Side-chain chemistry of a nanobody against an Arc family DNA-binding protein

A helical surface that mixes exposed hydrocarbon with polar and charged groups sets a binder two problems: it must cover the nonpolar side chains, and it must replace the hydrogen bonds to water that the polar ones lose on burial. The site considered here, on an Arc family DNA-binding protein from Acetobacter, is such a surface, with leucines and isoleucines lying among threonines, arginines and a histidine. The binder is a nanobody. All structures are computed, and the effect of each change is judged by a model's score for the interface rather than by experiment.

Target sequence: MSESDSQFRIRLPSPLKAKVEKSAADNGRSLNSEIVIRLAREPTDNGKLMDFLREEAAELEAQIPGIKWELDQAHKRLGEMITTLTETDQPVTDDKIALLQTQTRFYRARLEEAESRLRRIRRVIEE

Starting nanobody: DVQLVESGGGLVQPGGSLRLSCAASESSIANQIMAWYRQGPGEQRELVAVIDFLGRQFYADSVKGRFTISRDNAKNMVYLLMSNLRPEDTAVYYCNRLGGGPWGQGTQVTVSS

The two are predicted to dock like this:
Amino acid sequence: MSESDSQFRIRLPSPLKAKVEKSAADNGRSLNSEIVIRLAREPTDNGKLMDFLREEAAELEAQIPGIKWELDQAHKRLGEMITTLTETDQPVTDDKIALLQTQTRFYRARLEEAESRLRRIRRVIEE
Amino acid sequence: DVQLVESGGGLVQPGGSLRLSCAASESSIANQIMAWYRQGPGEQRELVAVIDFLGRQFYADSVKGRFTISRDNAKNMVYLLMSNLRPEDTAVYYCNRLGGGPWGQGTQVTVSS
Repeated sequence: MSESDSQFRIRLPSPLKAKVEKSAADNGRSLNSEIVIRLAREPTDNGKLMDFLREEAAELEAQIPGIKWELDQAHKRLGEMITTLTETDQPVTDDKIALLQTQTRFYRARLEEAESRLRRIRRVIEE
Repeated sequence: DVQLVESGGGLVQPGGSLRLSCAASESSIANQIMAWYRQGPGEQRELVAVIDFLGRQFYADSVKGRFTISRDNAKNMVYLLMSNLRPEDTAVYYCNRLGGGPWGQGTQVTVSS
């Protein structure tokens, strides 16, 4: 079945050539056959996974600016409260302090999780 | 709850310097807003300096420019570097979470010629 076969020459980096030779040997195939199978392989299983991951990354990318904005607002409110306490010597309300600390911790944790998850997804997509 | 122990106080001459330390145990202070307070004889306890979990520093007007609050979260420590000390800085100094309790024994700072 060589009527549709064609030939061309390419130069492979030595590490890649060795990797493909080992794979061909492990699979009981010639080097030529291993290359043809790899080039012809449909990416359908990886394609569905990659589409899911791209959608997840896009959702995270859309959320992160809002989380950053909320965290920035929480930091500003906290700084304003502390400035007032140090300048006016007014009594500190435990509820106000707890609220501002909780809001800040919440958005900081959300941002760290979102950014970490996005980085992990991007590594998979780009490899 | 966090347990806090103050140290580093002493007797100094006006214009001198001291470095106070606050050692925290039982719990991490990395996510806490920490503060130094002081209480002079017959006085109410007053807020002197605050450091938040971002490392932002805040000072009462009476000590601004002379005192520096800092933290070392890896060592679970808070510090107060006091420079250019004045007789009116004489007090027992306490470390605590902002708005927190209970209070430790504090560390005495006495500024006298």

Numbering is sequential along each chain and follows no antibody scheme. In the starting model, binder I33, V50 and F58 surround target I82, while binder L47 and L98 cover target L85. Binder N31 and F53 meet target R108, and binder L54 and R56 lie against target H75. Each mutant is made from the parent sequence, meaning the best nanobody so far, and its changes are discarded unless stated otherwise.

The mutant carrying I33->H and R56->T is far inferior by the score. In the parent sequence, I33 in CDR1 touches target L78, I82 and Q101, and R56 in CDR2 hydrogen-bonds to the backbone of target H75. The mutant cannot be placed reliably. Histidine may be too polar for that patch, or threonine too short for that bond.

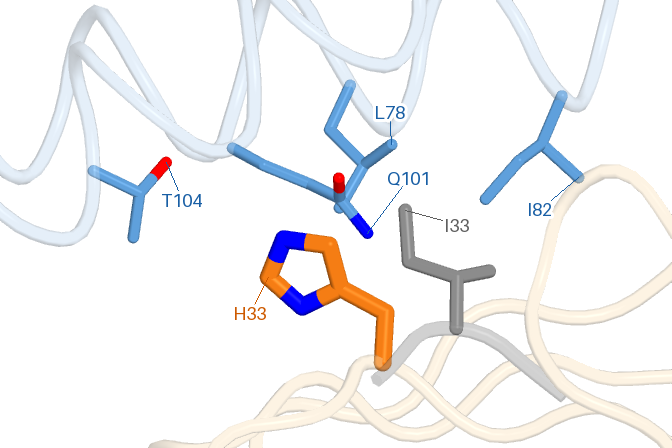
I33->H, with the old side chain in gray, the new one in orange and target L78, I82, Q101 and T104 in blue. Dashes in these pictures mark polar contacts in a single prediction; some don't hold up in repeat predictions, and the text doesn't count them.

F58->L, in CDR2, is predicted to weaken binding greatly. The phenyl ring lies along target G79, I82, T83 and T86, and with leucine no dependable complex emerges. Glycine leaves a flat stretch on a helix, which a broad ring probably covers better than a branched aliphatic group.

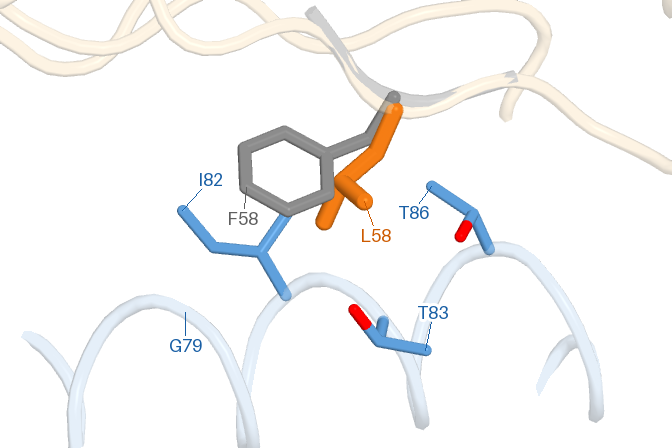
F58->L, overlaid on the parent pose, with target G79, I82, T83 and T86.

With R56->Q, computed binding goes up. Like arginine, glutamine rests against target H75 and hydrogen-bonds to that residue. Binder D52 now bonds to the same histidine, while binder F53 and L54 gain contact with target R105 and R108, respectively. A shorter, neutral side chain may let CDR2 settle closer to this basic region. Q56 enters the parent sequence.

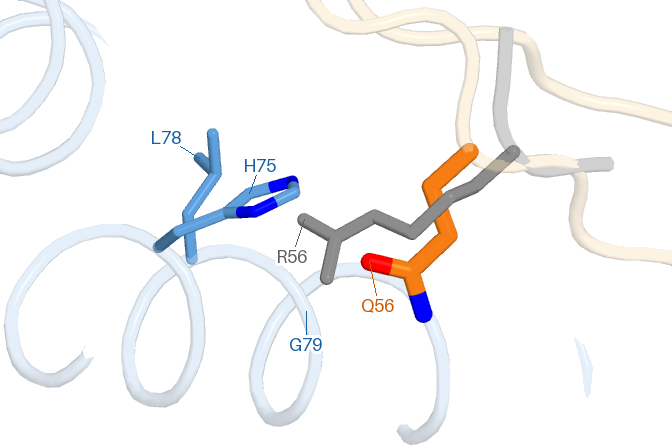
R56->Q beside target H75, L78 and G79.

Together, I33->V and L54->F are expected to help, and both are carried forward. Leucine at 54 touches target H75 and R108, whereas the larger ring also reaches target L71 and T104. Valine withdraws from target L78 and I82, keeping only Q101. Binder L98 gains contact with target I82 and a backbone hydrogen bond to target Q101, and binder Q32 bonds to target R105, although Q56 loses its packing against the histidine. The gain could come from wider coverage by the ring, from room freed by valine, or from both.

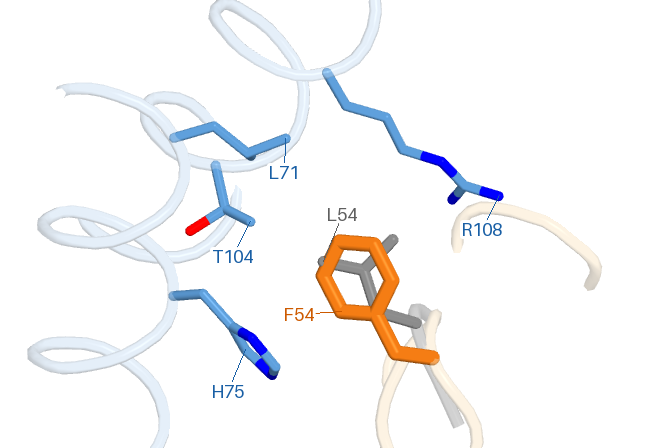
L54->F among target L71, H75, T104 and R108.

Computed binding falls sharply with D52->E, F58->V and Y59->W, and the complex is too uncertain to inspect. Glutamate lengthens the side chain that bonds to target H75, valine removes the ring over target G79 and I82, and tryptophan enlarges a residue that only grazes target T86 and E87. The lost ring is a likely contributor, given F58->L.

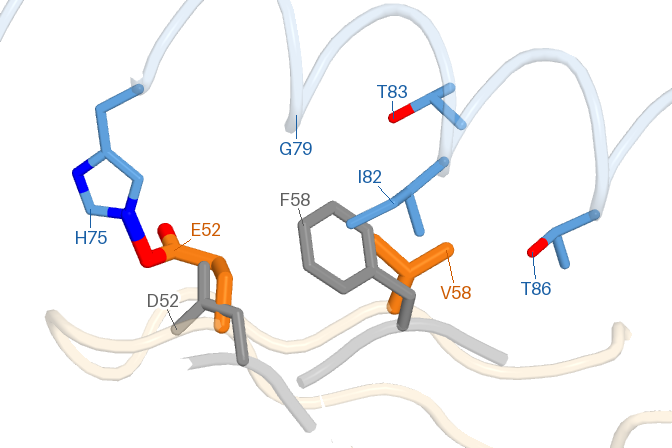
F58->V and D52->E with target H75, G79, I82, T83 and T86.

A30->K leaves computed binding essentially unchanged. Alanine and lysine alike only brush target R108 from this CDR1 position, which suggests that it is peripheral. The hydrogen bond between binder Q32 and target R105 disappears without evident cost.

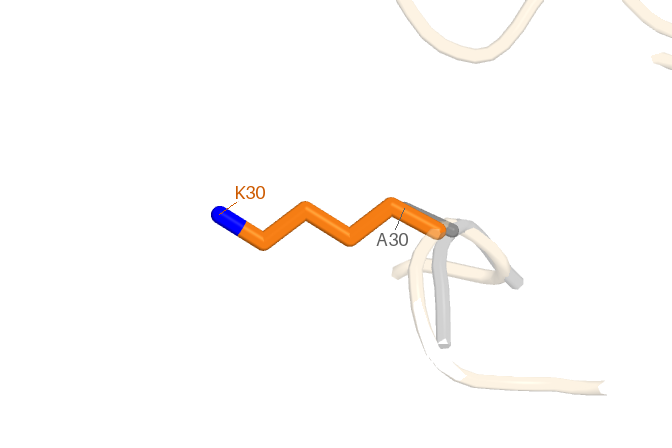
A30->K, with no target residue near enough to draw.

Combining A30->K with Q32->D is also neutral by the score. K30 now makes a backbone hydrogen bond to target R108, and aspartate replaces glutamine's hydrogen bond to target R105 with a salt bridge. These contacts look favorable, but an ion pair may do no more than repay the cost of taking its charges out of water.

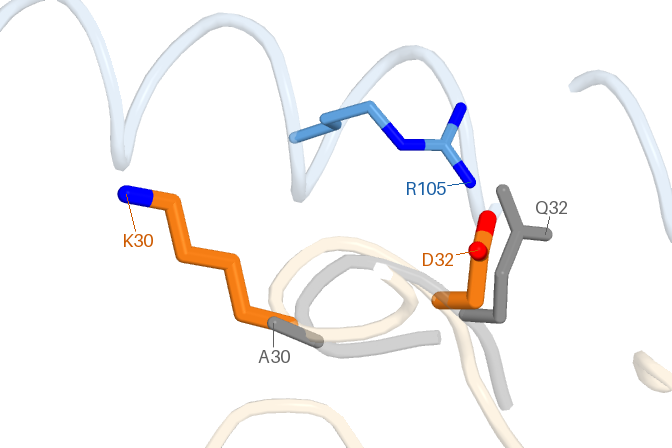
Q32->D and A30->K with target R105.

The changes D52->I, F54->N and F58->N are expected to hurt severely. Isoleucine trades the bond to target H75 for contact with target L78 and I82. N54 bonds to the histidine but gives up target L71, T104 and R108, while N58 leaves target G79 and bonds to target T83, T86 and E87. Binder Q56 also loses its bond to target H75, and binder L98 its contact with target I82. The new hydrogen bonds apparently cannot make up for what is removed.

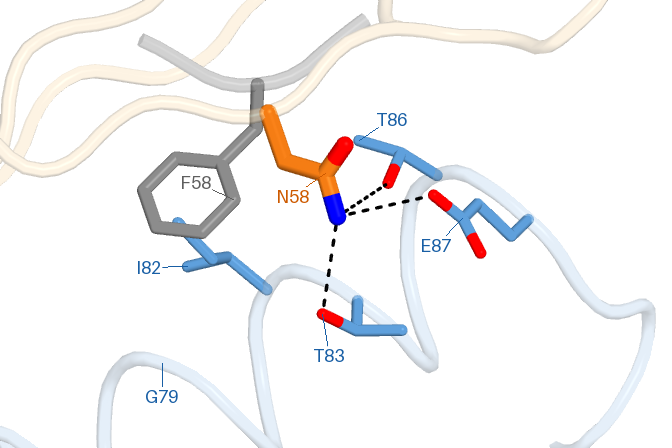
F58->N facing target G79, I82, T83, T86 and E87.

A mutant with V33->Y, F54->K and Y59->F is much inferior by the score and has no well-defined placement. Tyrosine may crowd the space where valine meets target Q101, and lysine puts a positive charge where a ring lay against target R108. Position 59 has little contact to lose, but the three effects are not separated.

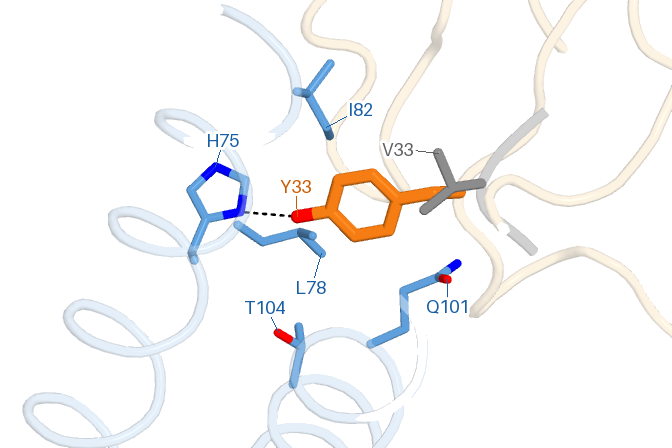
V33->Y with target H75, L78, I82, Q101 and T104.

Pairing Y59->Q with L98->V sends computed binding steeply down. Y59 sits at the margin, whereas L98 in CDR3 spans target I82, L85 and I97 and makes a backbone hydrogen bond to target Q101. No trustworthy structure shows the new contacts, but valine may be too short to fill this hydrophobic patch.

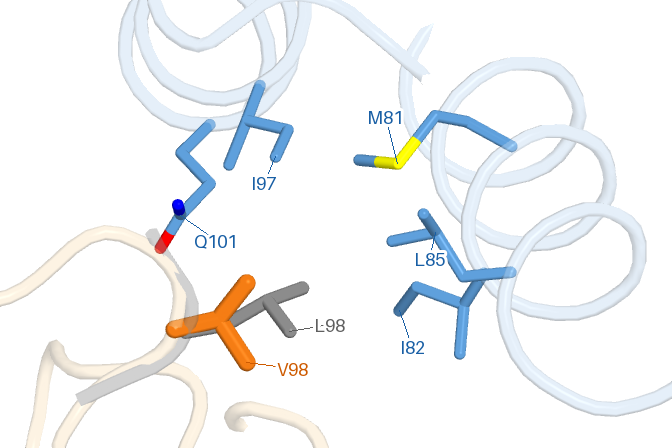
L98->V, overlaid on the parent pose, with target M81, I82, L85, I97 and Q101.

N31->D with V33->I is predicted to weaken binding substantially. Aspartate keeps the backbone hydrogen bond to target R105 but, despite its complementary charge, loses asparagine's bond to target R108. Binder Q32 also lets go of target R105. Isoleucine regains target L78 and I82, so added nonpolar contact does not rescue the pair. Either change could have disturbed the fit of CDR1 against the arginines.

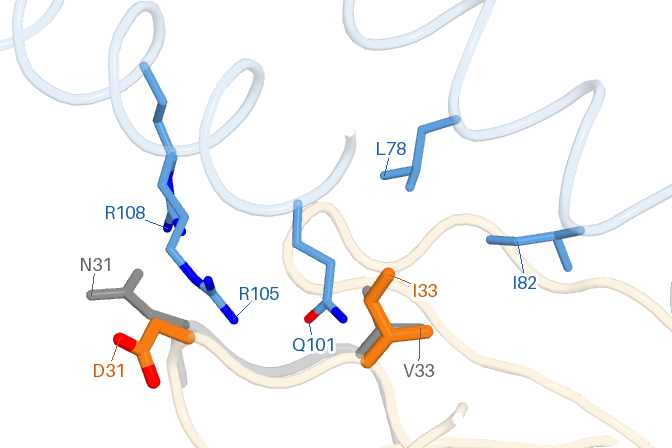
V33->I and N31->D near target L78, I82, Q101, R105 and R108.

Y59->R with L98->V is far inferior by the score and yields no reliable complex. Arginine might have paired with nearby target E87, yet this mutant fares like the one with glutamine. Suspicion therefore falls on the shared shortening of L98 over target I82, L85 and I97, although neither mutant isolates it.

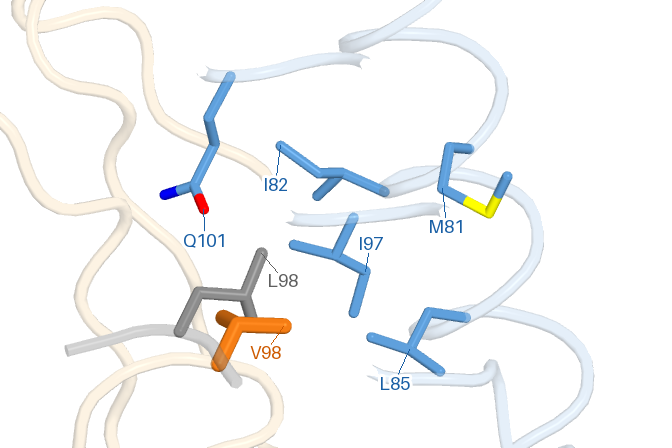
L98->V beside target M81, I82, L85, I97 and Q101.

When V50->L, F58->M and L98->V are combined, computed binding drops heavily. All three parent residues touch target I82, and all three replacements remain hydrophobic, yet the model finds no convincing arrangement. This patch appears to select for shape as well as nonpolar character.

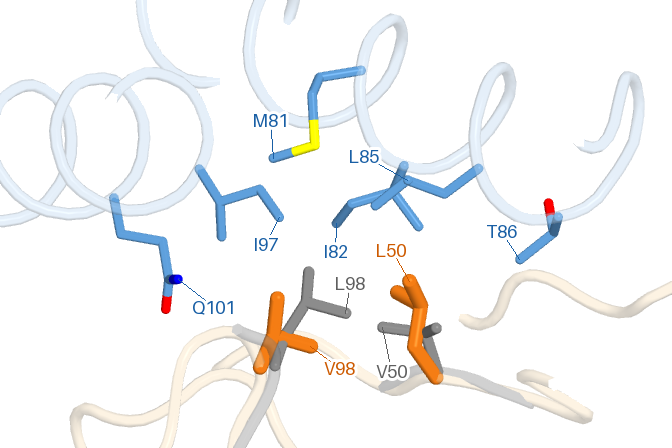
L98->V and V50->L, overlaid on the parent pose, with target M81, I82, L85, T86, I97 and Q101.

D52->M and Q56->S are together expected to hurt greatly. Both parent side chains hydrogen-bond to target H75. The mutant's geometry is uncertain, but methionine is a poor substitute for a carboxylate as an acceptor and serine may not reach, which could leave the histidine without a partner.

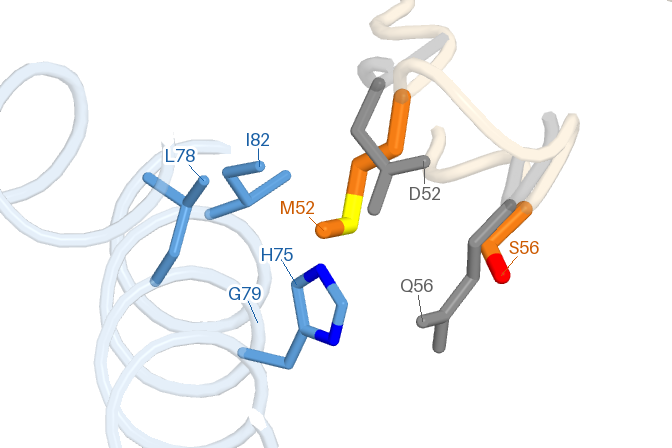
D52->M and Q56->S with target H75, L78, G79 and I82.

For F53->M with F58->L, the prediction is much weaker binding. F53 lies against target L78, Q101, T104 and R105, and F58 against target G79 and I82. With both rings gone, no credible pose remains. Since F58->L alone was very costly in an earlier parent, the effect of methionine cannot be judged.

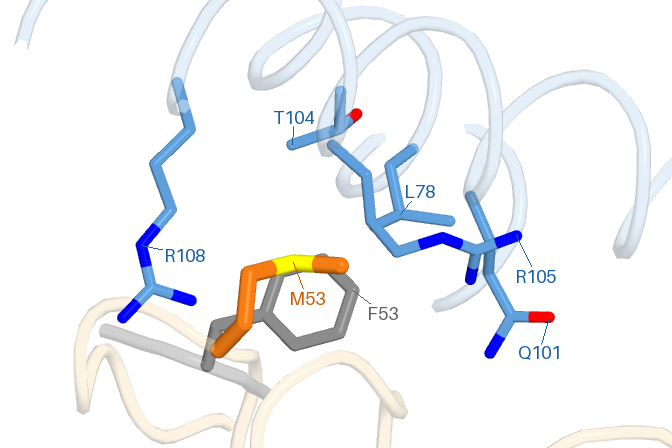
F53->M among target L78, Q101, T104, R105 and R108.

The combination of V50->S, D52->R and F53->W lowers computed binding markedly and leaves the new contacts unresolved. Serine removes hydrocarbon beside target I82, arginine reverses the charge next to target H75, and tryptophan enlarges a ring that is already well surrounded. Any of these could be responsible.

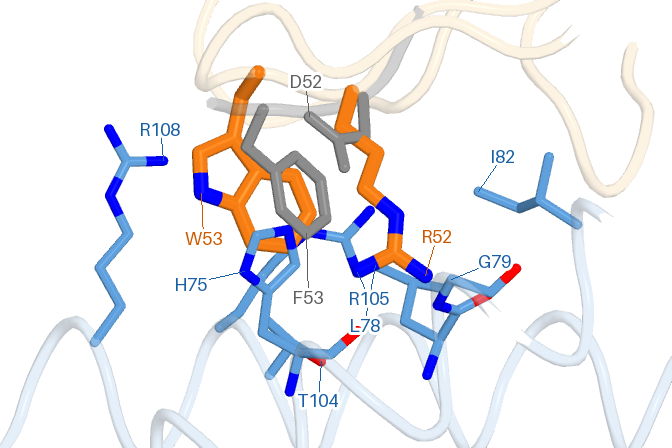
F53->W and D52->R, overlaid on the parent pose, with target residues including H75, L78, T104 and R108.

Q32->D alone makes no appreciable difference to the score. The hydrogen bond to target R105 again becomes a salt bridge, now without K30 present. Amide and carboxylate seem to serve about equally well here, and the parent sequence keeps glutamine.

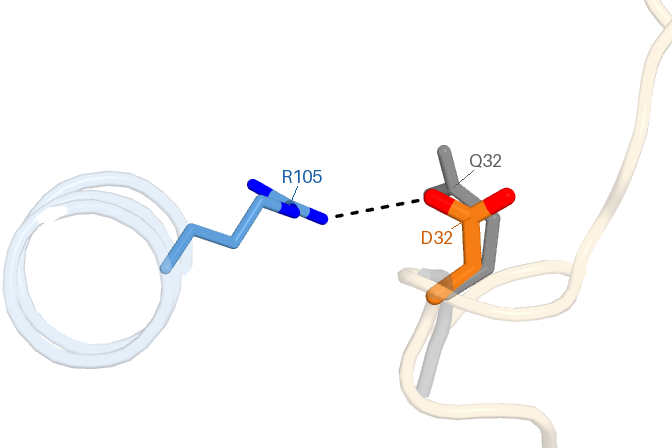
Q32->D opposite target R105.

The mutant with A30->K, F54->Y and F58->Y is predicted to strengthen binding and becomes the parent sequence. Y54 no longer touches target L71 or T104, but stays against target H75 and R108 and adds a hydrogen bond to the arginine. Y58 covers target G79 and I82 as phenylalanine does, and binder Q56 loses its bond to the histidine. Because A30->K alone is neutral, the tyrosines are the likelier source of the gain, perhaps through the new bond at 54, though neither is tested separately.

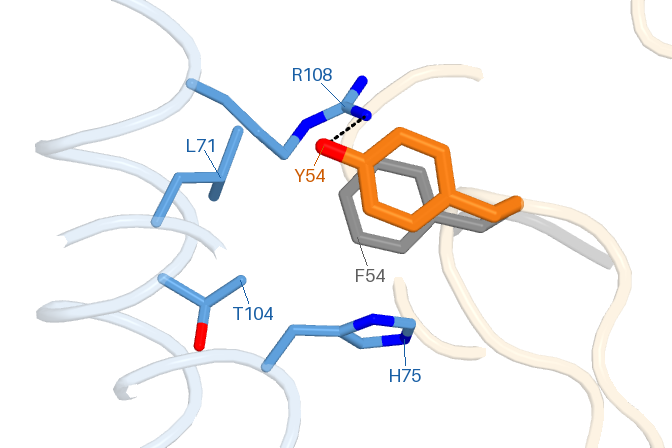
F54->Y with target L71, H75, T104 and R108.

With N31->H, Y54->K and Y58->Q, computed binding goes far down, and the nanobody cannot be positioned with any certainty. N31 and Y54 both hydrogen-bond to target R108, so the changes threaten both bonds while bringing a like charge toward the arginine. Glutamine also removes the ring over target G79 and I82.

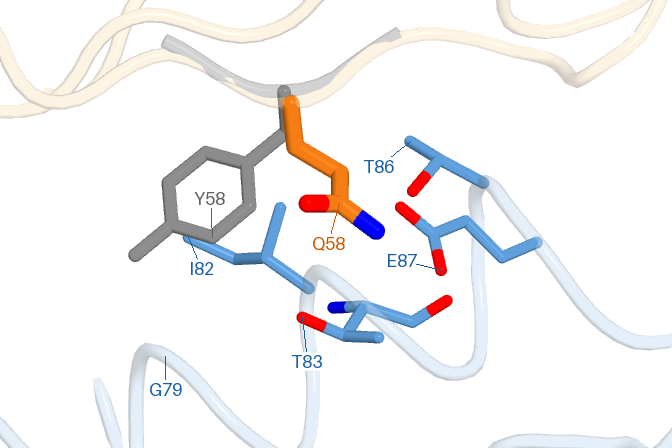
Y58->Q, overlaid on the parent pose, with target G79, I82, T83, T86 and E87.

The best design overall carries A30->K, I33->V, L54->Y, R56->Q and F58->Y. It is far superior to the starting nanobody by the score, and its interface is predicted with confidence.

Final sequence: DVQLVESGGGLVQPGGSLRLSCAASESSIKNQVMAWYRQGPGEQRELVAVIDFYGQQYYADSVKGRFTISRDNAKNMVYLLMSNLRPEDTAVYYCNRLGGGPWGQGTQVTVSS

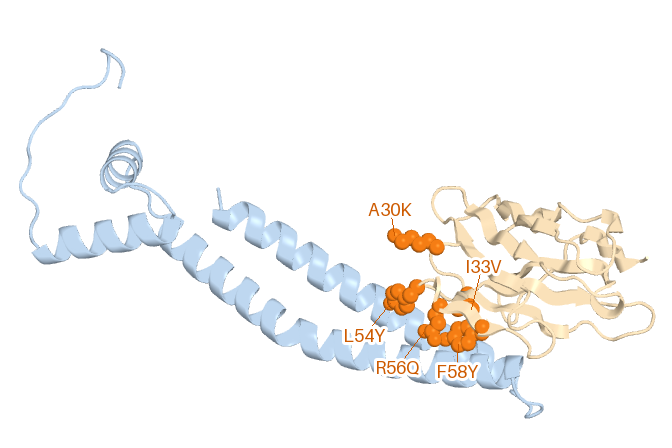
The final complex, with the target in pale blue, the binder in pale orange and side chains that differ from the start as orange spheres.

The predictions favor a binder that covers the hydrophobic stretch at target L78, I82, L85 and I97 with side chains of well-matched shape. Binder L47, V50, F53, Y58 and L98 supply that cover. The clearest preference is for an aromatic ring at 58, either phenylalanine or tyrosine. Leucine at 98 and a compact valine at 33 are also favored, although that evidence comes from combined changes.

Around this core, the favored design gives target H75 a hydrogen-bond partner in binder D52, with glutamine preferred to arginine at 56. It meets target R105 and R108 with neutral groups: asparagine at binder position 31 and aromatic rings at 53 and 54. Added charge at 30 or 32 brings no computed benefit by itself. The predictions argue against giving up the ring at 58 and, less directly, against shortening L98, enlarging V33, replacing N31 or D52, or placing lysine at 54.